# Tuning an antibody against a WXG100 protein

The target, a WXG100 family type VII secretion target from Gammaproteobacteria, or possibly one domain of it: MNKLNNITLTEYDFRQLNLMKETLGAYVENKIPLNVLIDRLRDLLDCLQDVNNEWKEQFYEHWLSLEQVYAVALDRNEPQSQYESYINDSVKGMDSLLGL

The starting antibody Fv: VH: EVQLQESGPSLVKPSQTLSLTCSVTGDSVSSDNWSWIRKFPGNKLEYMGYIFGPELTNYHPSLKSRISITRDTSKNQYYLQLNSVTTEDTATYYCASTFSNVWGAGTTVTVSS VL: DIVLTQSPATLSVTPGDSVSLSCRASQSVSKLLHWYQQKSHESPRLLIKYASSRASGIPSRFSGSGSGTDFTLSINSVETEDFGMYFCQQLYNRLFTFGGGTKLEIK

Predicted starting complex, target first:
């Protein structure tokens, strides 16, 4: 269920959520690398003001999964392509939560 | 409801290997970040490491040479192995889930002759 | 490696006092910080998720604030059951390290 549709949004939060969706899209289109996606989504998520905590927690879980995969790939000196299915699962979860 | 339970020896001799089991009920061991954490005498917590997803593991740098975290999905368990223990490894050991925020009761392990 | 520094190490108070516990990170951890309470002979109990979200069943006298490097756990009107250890934990990267703890004790 897309919980964003059940949340009353301010104009500010609506614009921030759209920027998050655009950032996710840029990663999917190979316009930004994974580390930039991770950093920008975290910063944008931090700016949200009135989005309910349950939605934020679900989004953070997907973000954390993405960060953990990135951290393990770095620690093992492995290409991120070995973990592509787990990266894609996190991206799909975040895209679903954004519902745009 | 997710529940975690540690099991293993309460006393281990120096230079031996400490082996602990965490039994998970109410969730699949393949669906969360499953960690080992220990509390030293003096109330200091140390995050030892985790196993996540397709057996992705990450370990505290000071333990990396002697720690192993593994899982068995058929038994719904995950494990800690800590080699070459010393008295400084005396602690209460906890298993915990990151996303559901559930902790086991802890098991106290003493490393002594 | 992200270091979390908690202060003060010990805080002695009388029931009814309001207190603030500090957790400072060596680098930004965004809002990815949890607060735990641990009483003697118990497992850690999650109080605050993601800097400011109270966990289920946690009394409203507990609140969290902060982002980046500076985080605060506030207890409004301390009750006798609140005495014990308090830990912060970061979930920002790699290993989910803990702060050194603050002991809340009766004066």

The site is helical, stretching from Arg42 to Tyr86 and mixing acidic side chains with hydrophobic and aromatic ones. The antibody's heavy chain mostly faces Glu61 onward, while its light chain covers Arg42 to Ala71.

Antibody residues carry H: or L: for their chain, and target residues have no prefix. Numbering is sequential along each chain. All structures here are models, and their effects on binding are computed rather than measured. Each variant is built on, and compared with, the best so far: the working design.

## H:P54E

With H:P54E, does the binder become less sticky toward the target? No, it is predicted to be stickier, and the change stays.

In CDR-H2, H:Pro54 packs against Tyr86, whereas glutamate makes a backbone hydrogen bond to it. Removing proline's ring may free the loop to form that bond, apparently outweighing a lost contact between L:Asn93 and Glu67.

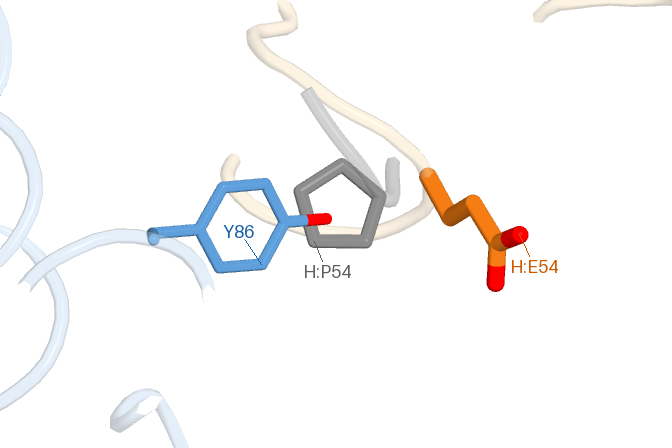
H:P54E beside Tyr86, with the old side chain in gray, the new one in orange and the target in blue. The close-ups each come from a single predicted structure, whose polar contacts are dashed; the text follows the consensus of the predictions, so the two can differ.

## H:Y50D/G53N

Would the binder bind better or worse after H:Y50D/G53N? Far worse, by prediction.

H:Tyr50 rests on Gln68 and H:Gly53 grazes Tyr86, but the variant has no reliable pose to compare. Aspartate might be unwelcome near an acidic helix, or asparagine might crowd the loop. The pair cannot be separated.

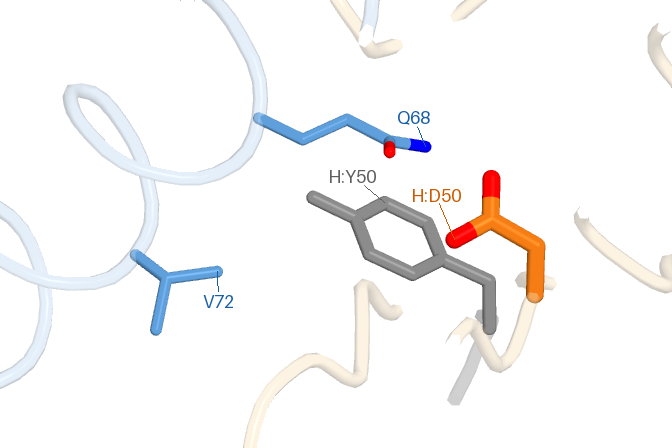
H:Y50D with Gln68 and Val72.

## H:L56E with L:L91P

Is H:L56E with L:L91P a good idea or a bad idea? A bad one: predicted binding drops sharply.

H:Leu56 nestles among Val72, Tyr83 and Tyr86, and L:Leu91 meets Leu64. Afterward the antibody cannot be placed with confidence. A charge would suit that greasy patch poorly, and proline could distort CDR-L3, so either may be responsible.

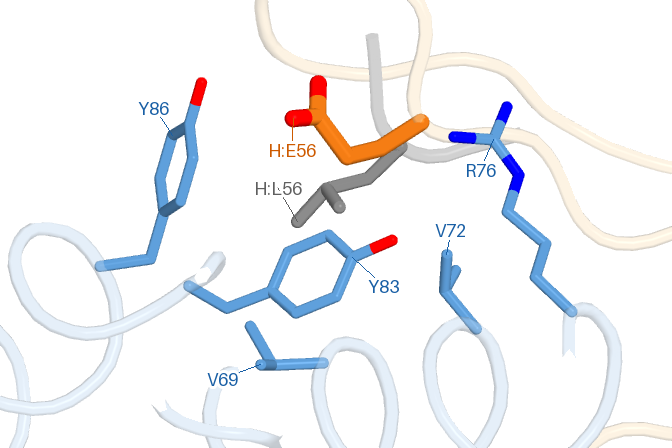
H:L56E with Val69, Val72, Arg76, Tyr83 and Tyr86.

## L:S53E

Would L:S53E make the binder hold on more firmly? No, the modelled grip is about the same, so serine remains.

In CDR-L2, L:Ser53 hydrogen-bonds to Glu57. Glutamate instead leans on the target's Asn53 and brings its negative charge near Glu57. The new packing may offset the repulsion. Elsewhere, L:Phe96 replaces L:Leu91 against Leu64, and L:Ser30 stops packing on Arg42.

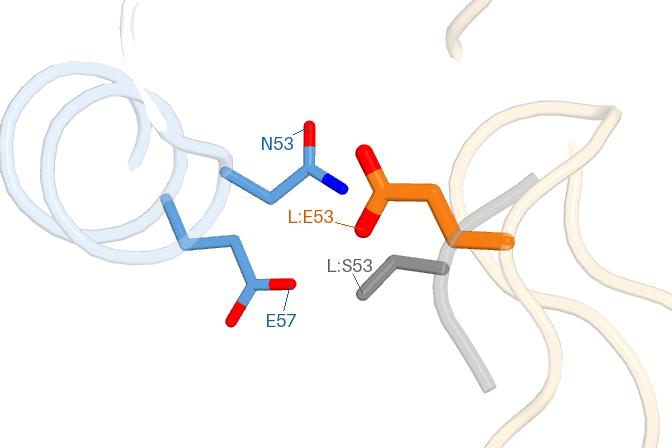
L:S53E with the target's Asn53 and Glu57.

## H:N33K with L:Y92K

Is H:N33K with L:Y92K expected to enhance or reduce affinity? It is expected to reduce it.

At H:33, in CDR-H1, lysine preserves asparagine's hydrogen bond and packing with Gln68. L:Tyr92 bonds to Arg42 and lies against it, while its replacement only brushes Arg42, Trp63 and Glu67. A positive charge beside arginine is a plausible cost, though neither lysine is tried alone.

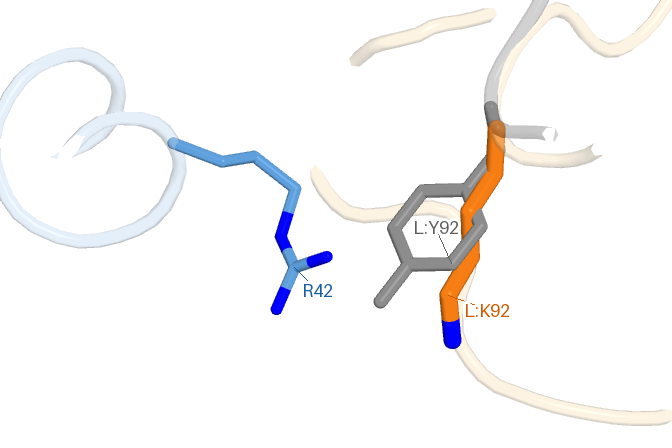
L:Y92K beside Arg42.

## H:E55P

Where does H:E55P stand relative to the working design? Far behind in predicted binding.

H:Glu55 makes a backbone hydrogen bond to Arg76, and with proline no convincing pose emerges. Proline restricts the backbone, so it may bend CDR-H2 out of a useful shape. It also removes a negative charge near that arginine.

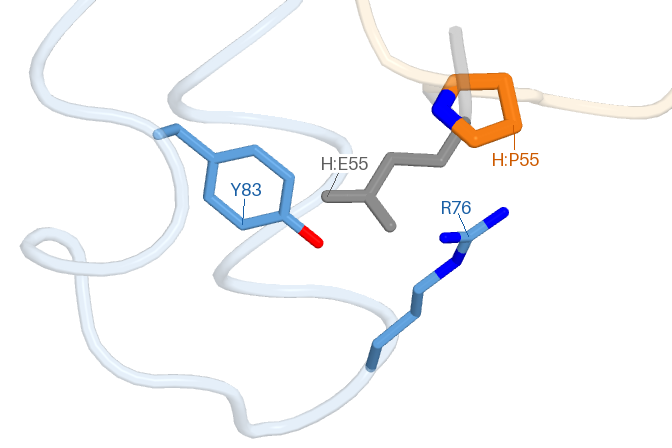
H:E55P with Arg76 and Tyr83.

## L:Y92H/N93G

Does L:Y92H/N93G make the binder less sticky? No, it is modelled as stickier, and both changes are carried forward.

In CDR-L3, histidine trades tyrosine's bond and packing with Arg42 for glancing contact with Arg42 and Glu67. Glycine gives up asparagine's faint touch on Glu67. L:Arg94 also stops packing on Ala71, while H:Phe52 gains Tyr86. These mostly thinner contacts do not explain the gain, although a more flexible loop might help the antibody settle.

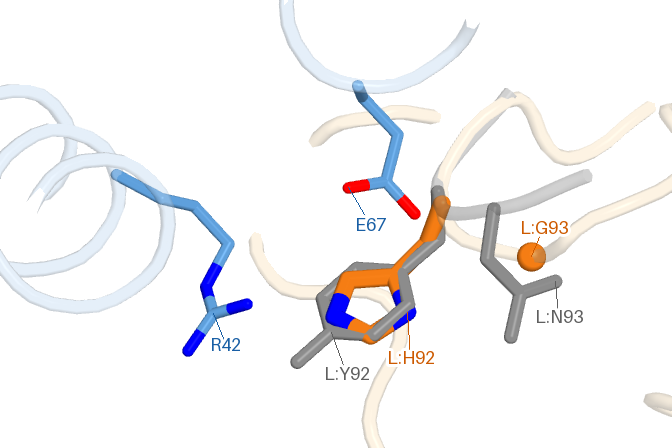
L:Y92H/N93G with Arg42 and Glu67.

## L:S30D

Is binding better or worse after L:S30D? Much worse, the prediction says.

In CDR-L1, L:Ser30 sits against Arg42 and hydrogen-bonds to Asp46. Aspartate keeps the packing and adds a salt bridge to Arg42, but loses the bond to Asp46. With Asp43 also nearby, one attractive charge pair probably cannot pay for placing an acid among acids.

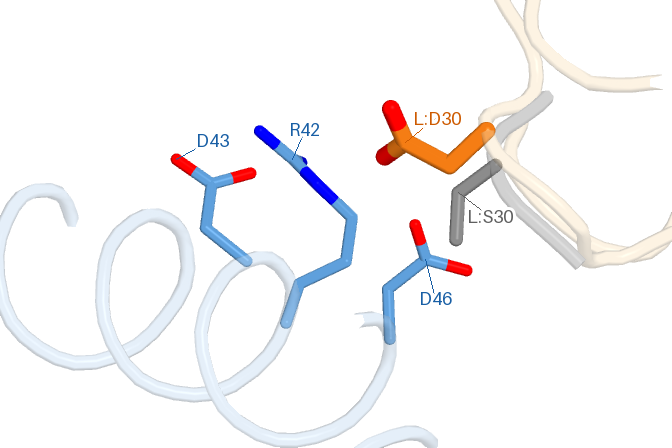
L:S30D with Arg42, Asp43 and Asp46.

## L:S53N

What about L:S53N, good idea or bad? Good: predicted affinity rises, and it joins the working design.

Serine at this point packs against the target's Asn53 and bonds to Glu57. Asparagine keeps both contacts and adds a hydrogen bond to that same target asparagine. Its neutral amide can both donate and accept bonds, which likely suits these neighbors better than glutamate does.

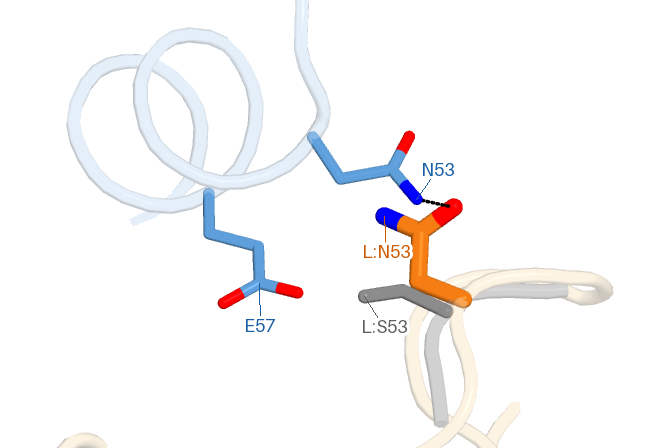
L:S53N with the target's Asn53 and Glu57.

## L:S30K

Would the binder hold on more firmly with L:S30K? No, far less firmly in the model.

Lysine still packs on Arg42 and forms a salt bridge with Asp43, but serine's bond to Asp46 disappears, as does L:Lys49's packing on Glu57. Both charges have now fared badly despite making salt bridges. The common thread suggests that a small, neutral partner for Asp46 matters more.

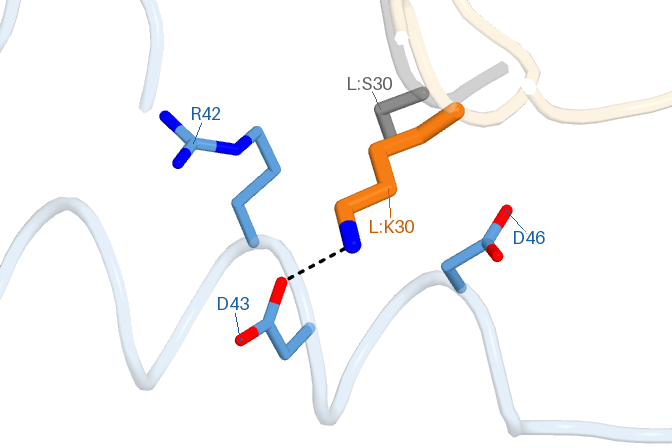
L:S30K with Arg42, Asp43 and Asp46.

## H:N33S with L:R94G

Should H:N33S with L:R94G enhance or reduce affinity? It is expected to enhance it, and the pair is kept.

Serine at H:33 retains the hydrogen bond to Gln68 without asparagine's packing. L:Arg94 only skims Ala71 and Asp75, and glycine just skims Glu67. Shedding bulk that does little may help, but the contacts offer no clear reason, and neither change can claim the credit alone.

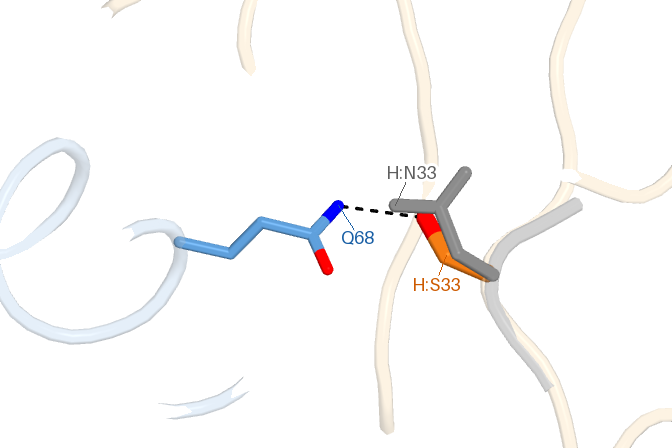
H:N33S beside Gln68.

## L:Y50W/N53R

How does L:Y50W/N53R compare with the working design? It falls behind in predicted binding.

Tryptophan covers Glu57 and Tyr60 just as L:Tyr50 does. Arginine still lies against the target's Asn53 but loses the hydrogen bond, and L:Phe96 picks up Leu64. The missing bond is a reasonable suspect, although the larger ring could also contribute.

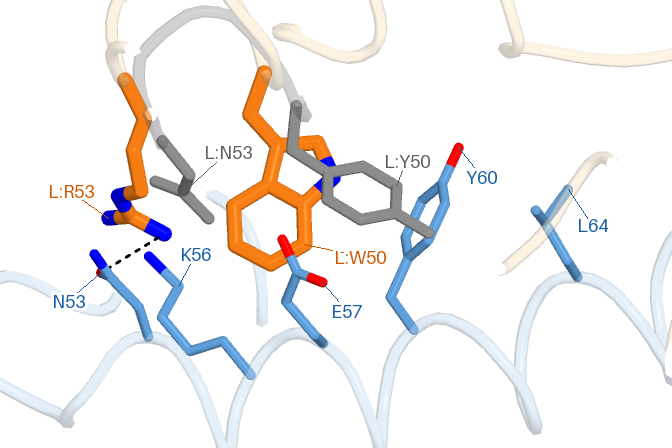
L:Y50W/N53R with the target's Asn53, Lys56, Glu57, Tyr60 and Leu64.

## H:G53D

With H:G53D, does the binder become less sticky? Yes, according to the prediction.

Where glycine hardly reaches Tyr86, aspartate packs against it and forms a hydrogen bond. However, H:Glu54 loses its backbone bond to Tyr86 and H:Phe52 leaves Gln68. New contacts from H:Thr57 to Arg76 and L:Tyr50 to Leu64 seem not to compensate. Glycine may give this loop room or flexibility that its neighbors need.

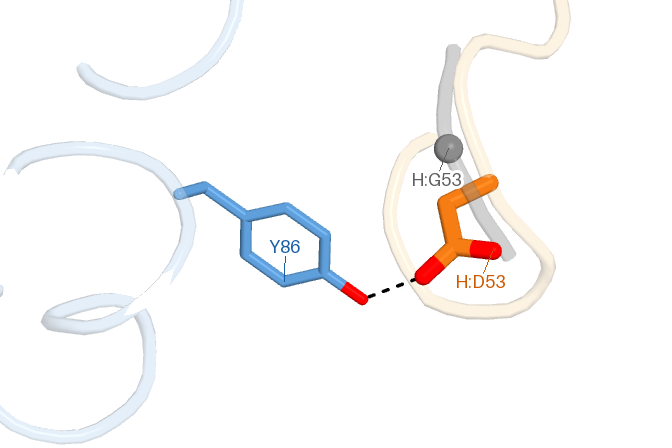
H:G53D beside Tyr86.

## H:F52P/L56I

Would binding be better or worse after H:F52P/L56I? It is computed to be far worse.

The antibody adopts a different pose. H:Phe52's packing on Ser65 and Gln68 gives way to proline against Gln82. Isoleucine scarcely reaches Glu78, leaving leucine's place among Val72, Tyr83 and Tyr86. Two hydrophobic anchors seem to go at once, so we cannot tell whether isoleucine alone would be tolerated.

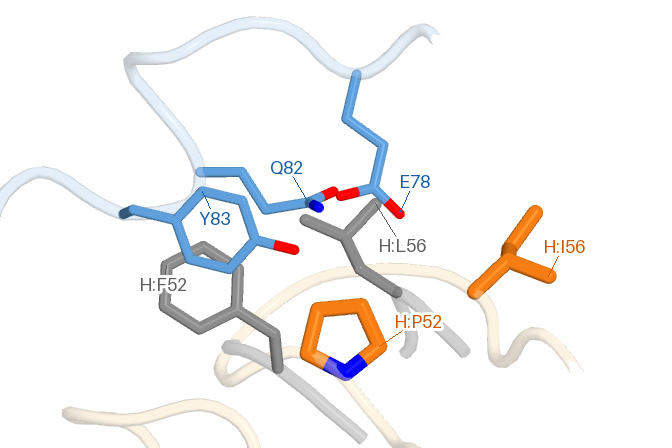
H:F52P/L56I with Glu78, Gln82 and Tyr83, the old binder laid onto the new pose.

## L:H92Y/F96Y

Is L:H92Y/F96Y a good or bad idea? Neither, really. Predicted binding holds steady, and the working design is unchanged.

L:His92 by now bonds to Arg42 and packs against it, and tyrosine does the same. At L:96, packing on Gln68 becomes a hydrogen bond. H:Phe52 shifts from Gln68 to Val69, while H:Phe99 gains Ser65 and Gln68. It looks like an even exchange.

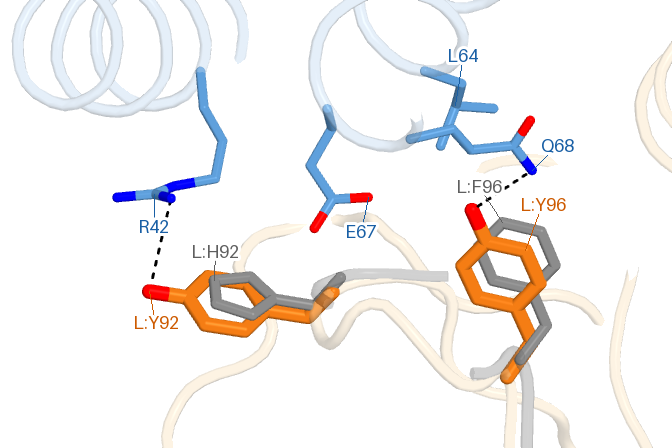
L:H92Y/F96Y with Arg42, Leu64, Glu67 and Gln68.

## H:Y50S

Would H:Y50S give a firmer hold? No, the predicted hold is about as firm as before, and tyrosine stays.

Serine all but loses tyrosine's contact with Gln68, and the bonds from H:Glu55 and H:Thr57 to Arg76 go too. Possibly making up for this, H:Phe52 moves from Ser65 onto Val69 and Val72, and L:Tyr50 gains Leu64. The ring appears dispensable, so its loss alone is unlikely to explain the earlier H:Y50D/G53N result.

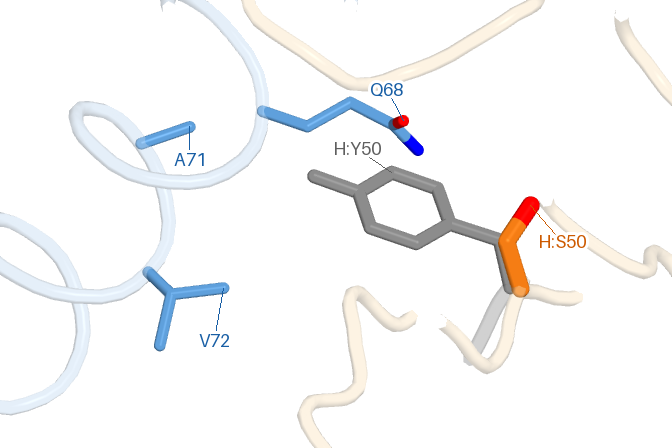
H:Y50S with Gln68, Ala71 and Val72.

## The final design

The best design overall carries H:N33S/P54E and L:S53N/Y92H/N93G/R94G. It is predicted to bind far better than the start, with a confidently modelled interface.

Its sequence: VH: EVQLQESGPSLVKPSQTLSLTCSVTGDSVSSDSWSWIRKFPGNKLEYMGYIFGEELTNYHPSLKSRISITRDTSKNQYYLQLNSVTTEDTATYYCASTFSNVWGAGTTVTVSS VL: DIVLTQSPATLSVTPGDSVSLSCRASQSVSKLLHWYQQKSHESPRLLIKYASNRASGIPSRFSGSGSGTDFTLSINSVETEDFGMYFCQQLHGGLFTFGGGTKLEIK

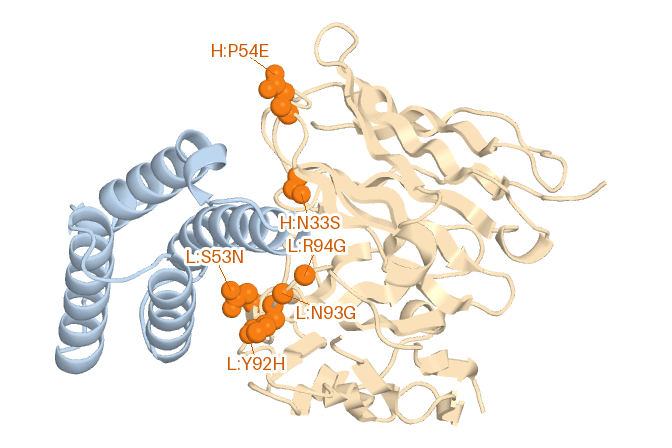
The final complex, with the target in pale blue, the binder in pale orange and side chains that differ from the start as orange spheres.

## What this target wants

The predictions favor hydrophobic packing along the helices. H:Leu56 meets Val72, Tyr83 and Tyr86, H:Phe52 covers Ser65 and Gln68, H:Phe99 and L:Leu91 share Leu64, and L:Leu32 and L:Tyr50 flank Tyr60. Salt bridges from L:Lys49 to Glu57 and H:Lys64 to Asp75 complete the frame. None of these positions is changed alone, so their roles rest mainly on the models.

Around them, the predictions favor compact, neutral hydrogen-bonding partners: L:Ser30 for Asp46, L:Asn53 for the target's Asn53, and H:Ser33 for Gln68. Histidine or tyrosine at L:92 can engage Arg42, and the CDR-L3 positions just after it accept glycine. CDR-H2 does best with glycine at H:53 and glutamate at H:54 and H:55, allowing backbone bonds to Tyr86 and Arg76.

They argue against either charge at L:30, against proline in the CDR-H2 positions tried, and against buying a new contact at the expense of those already in place.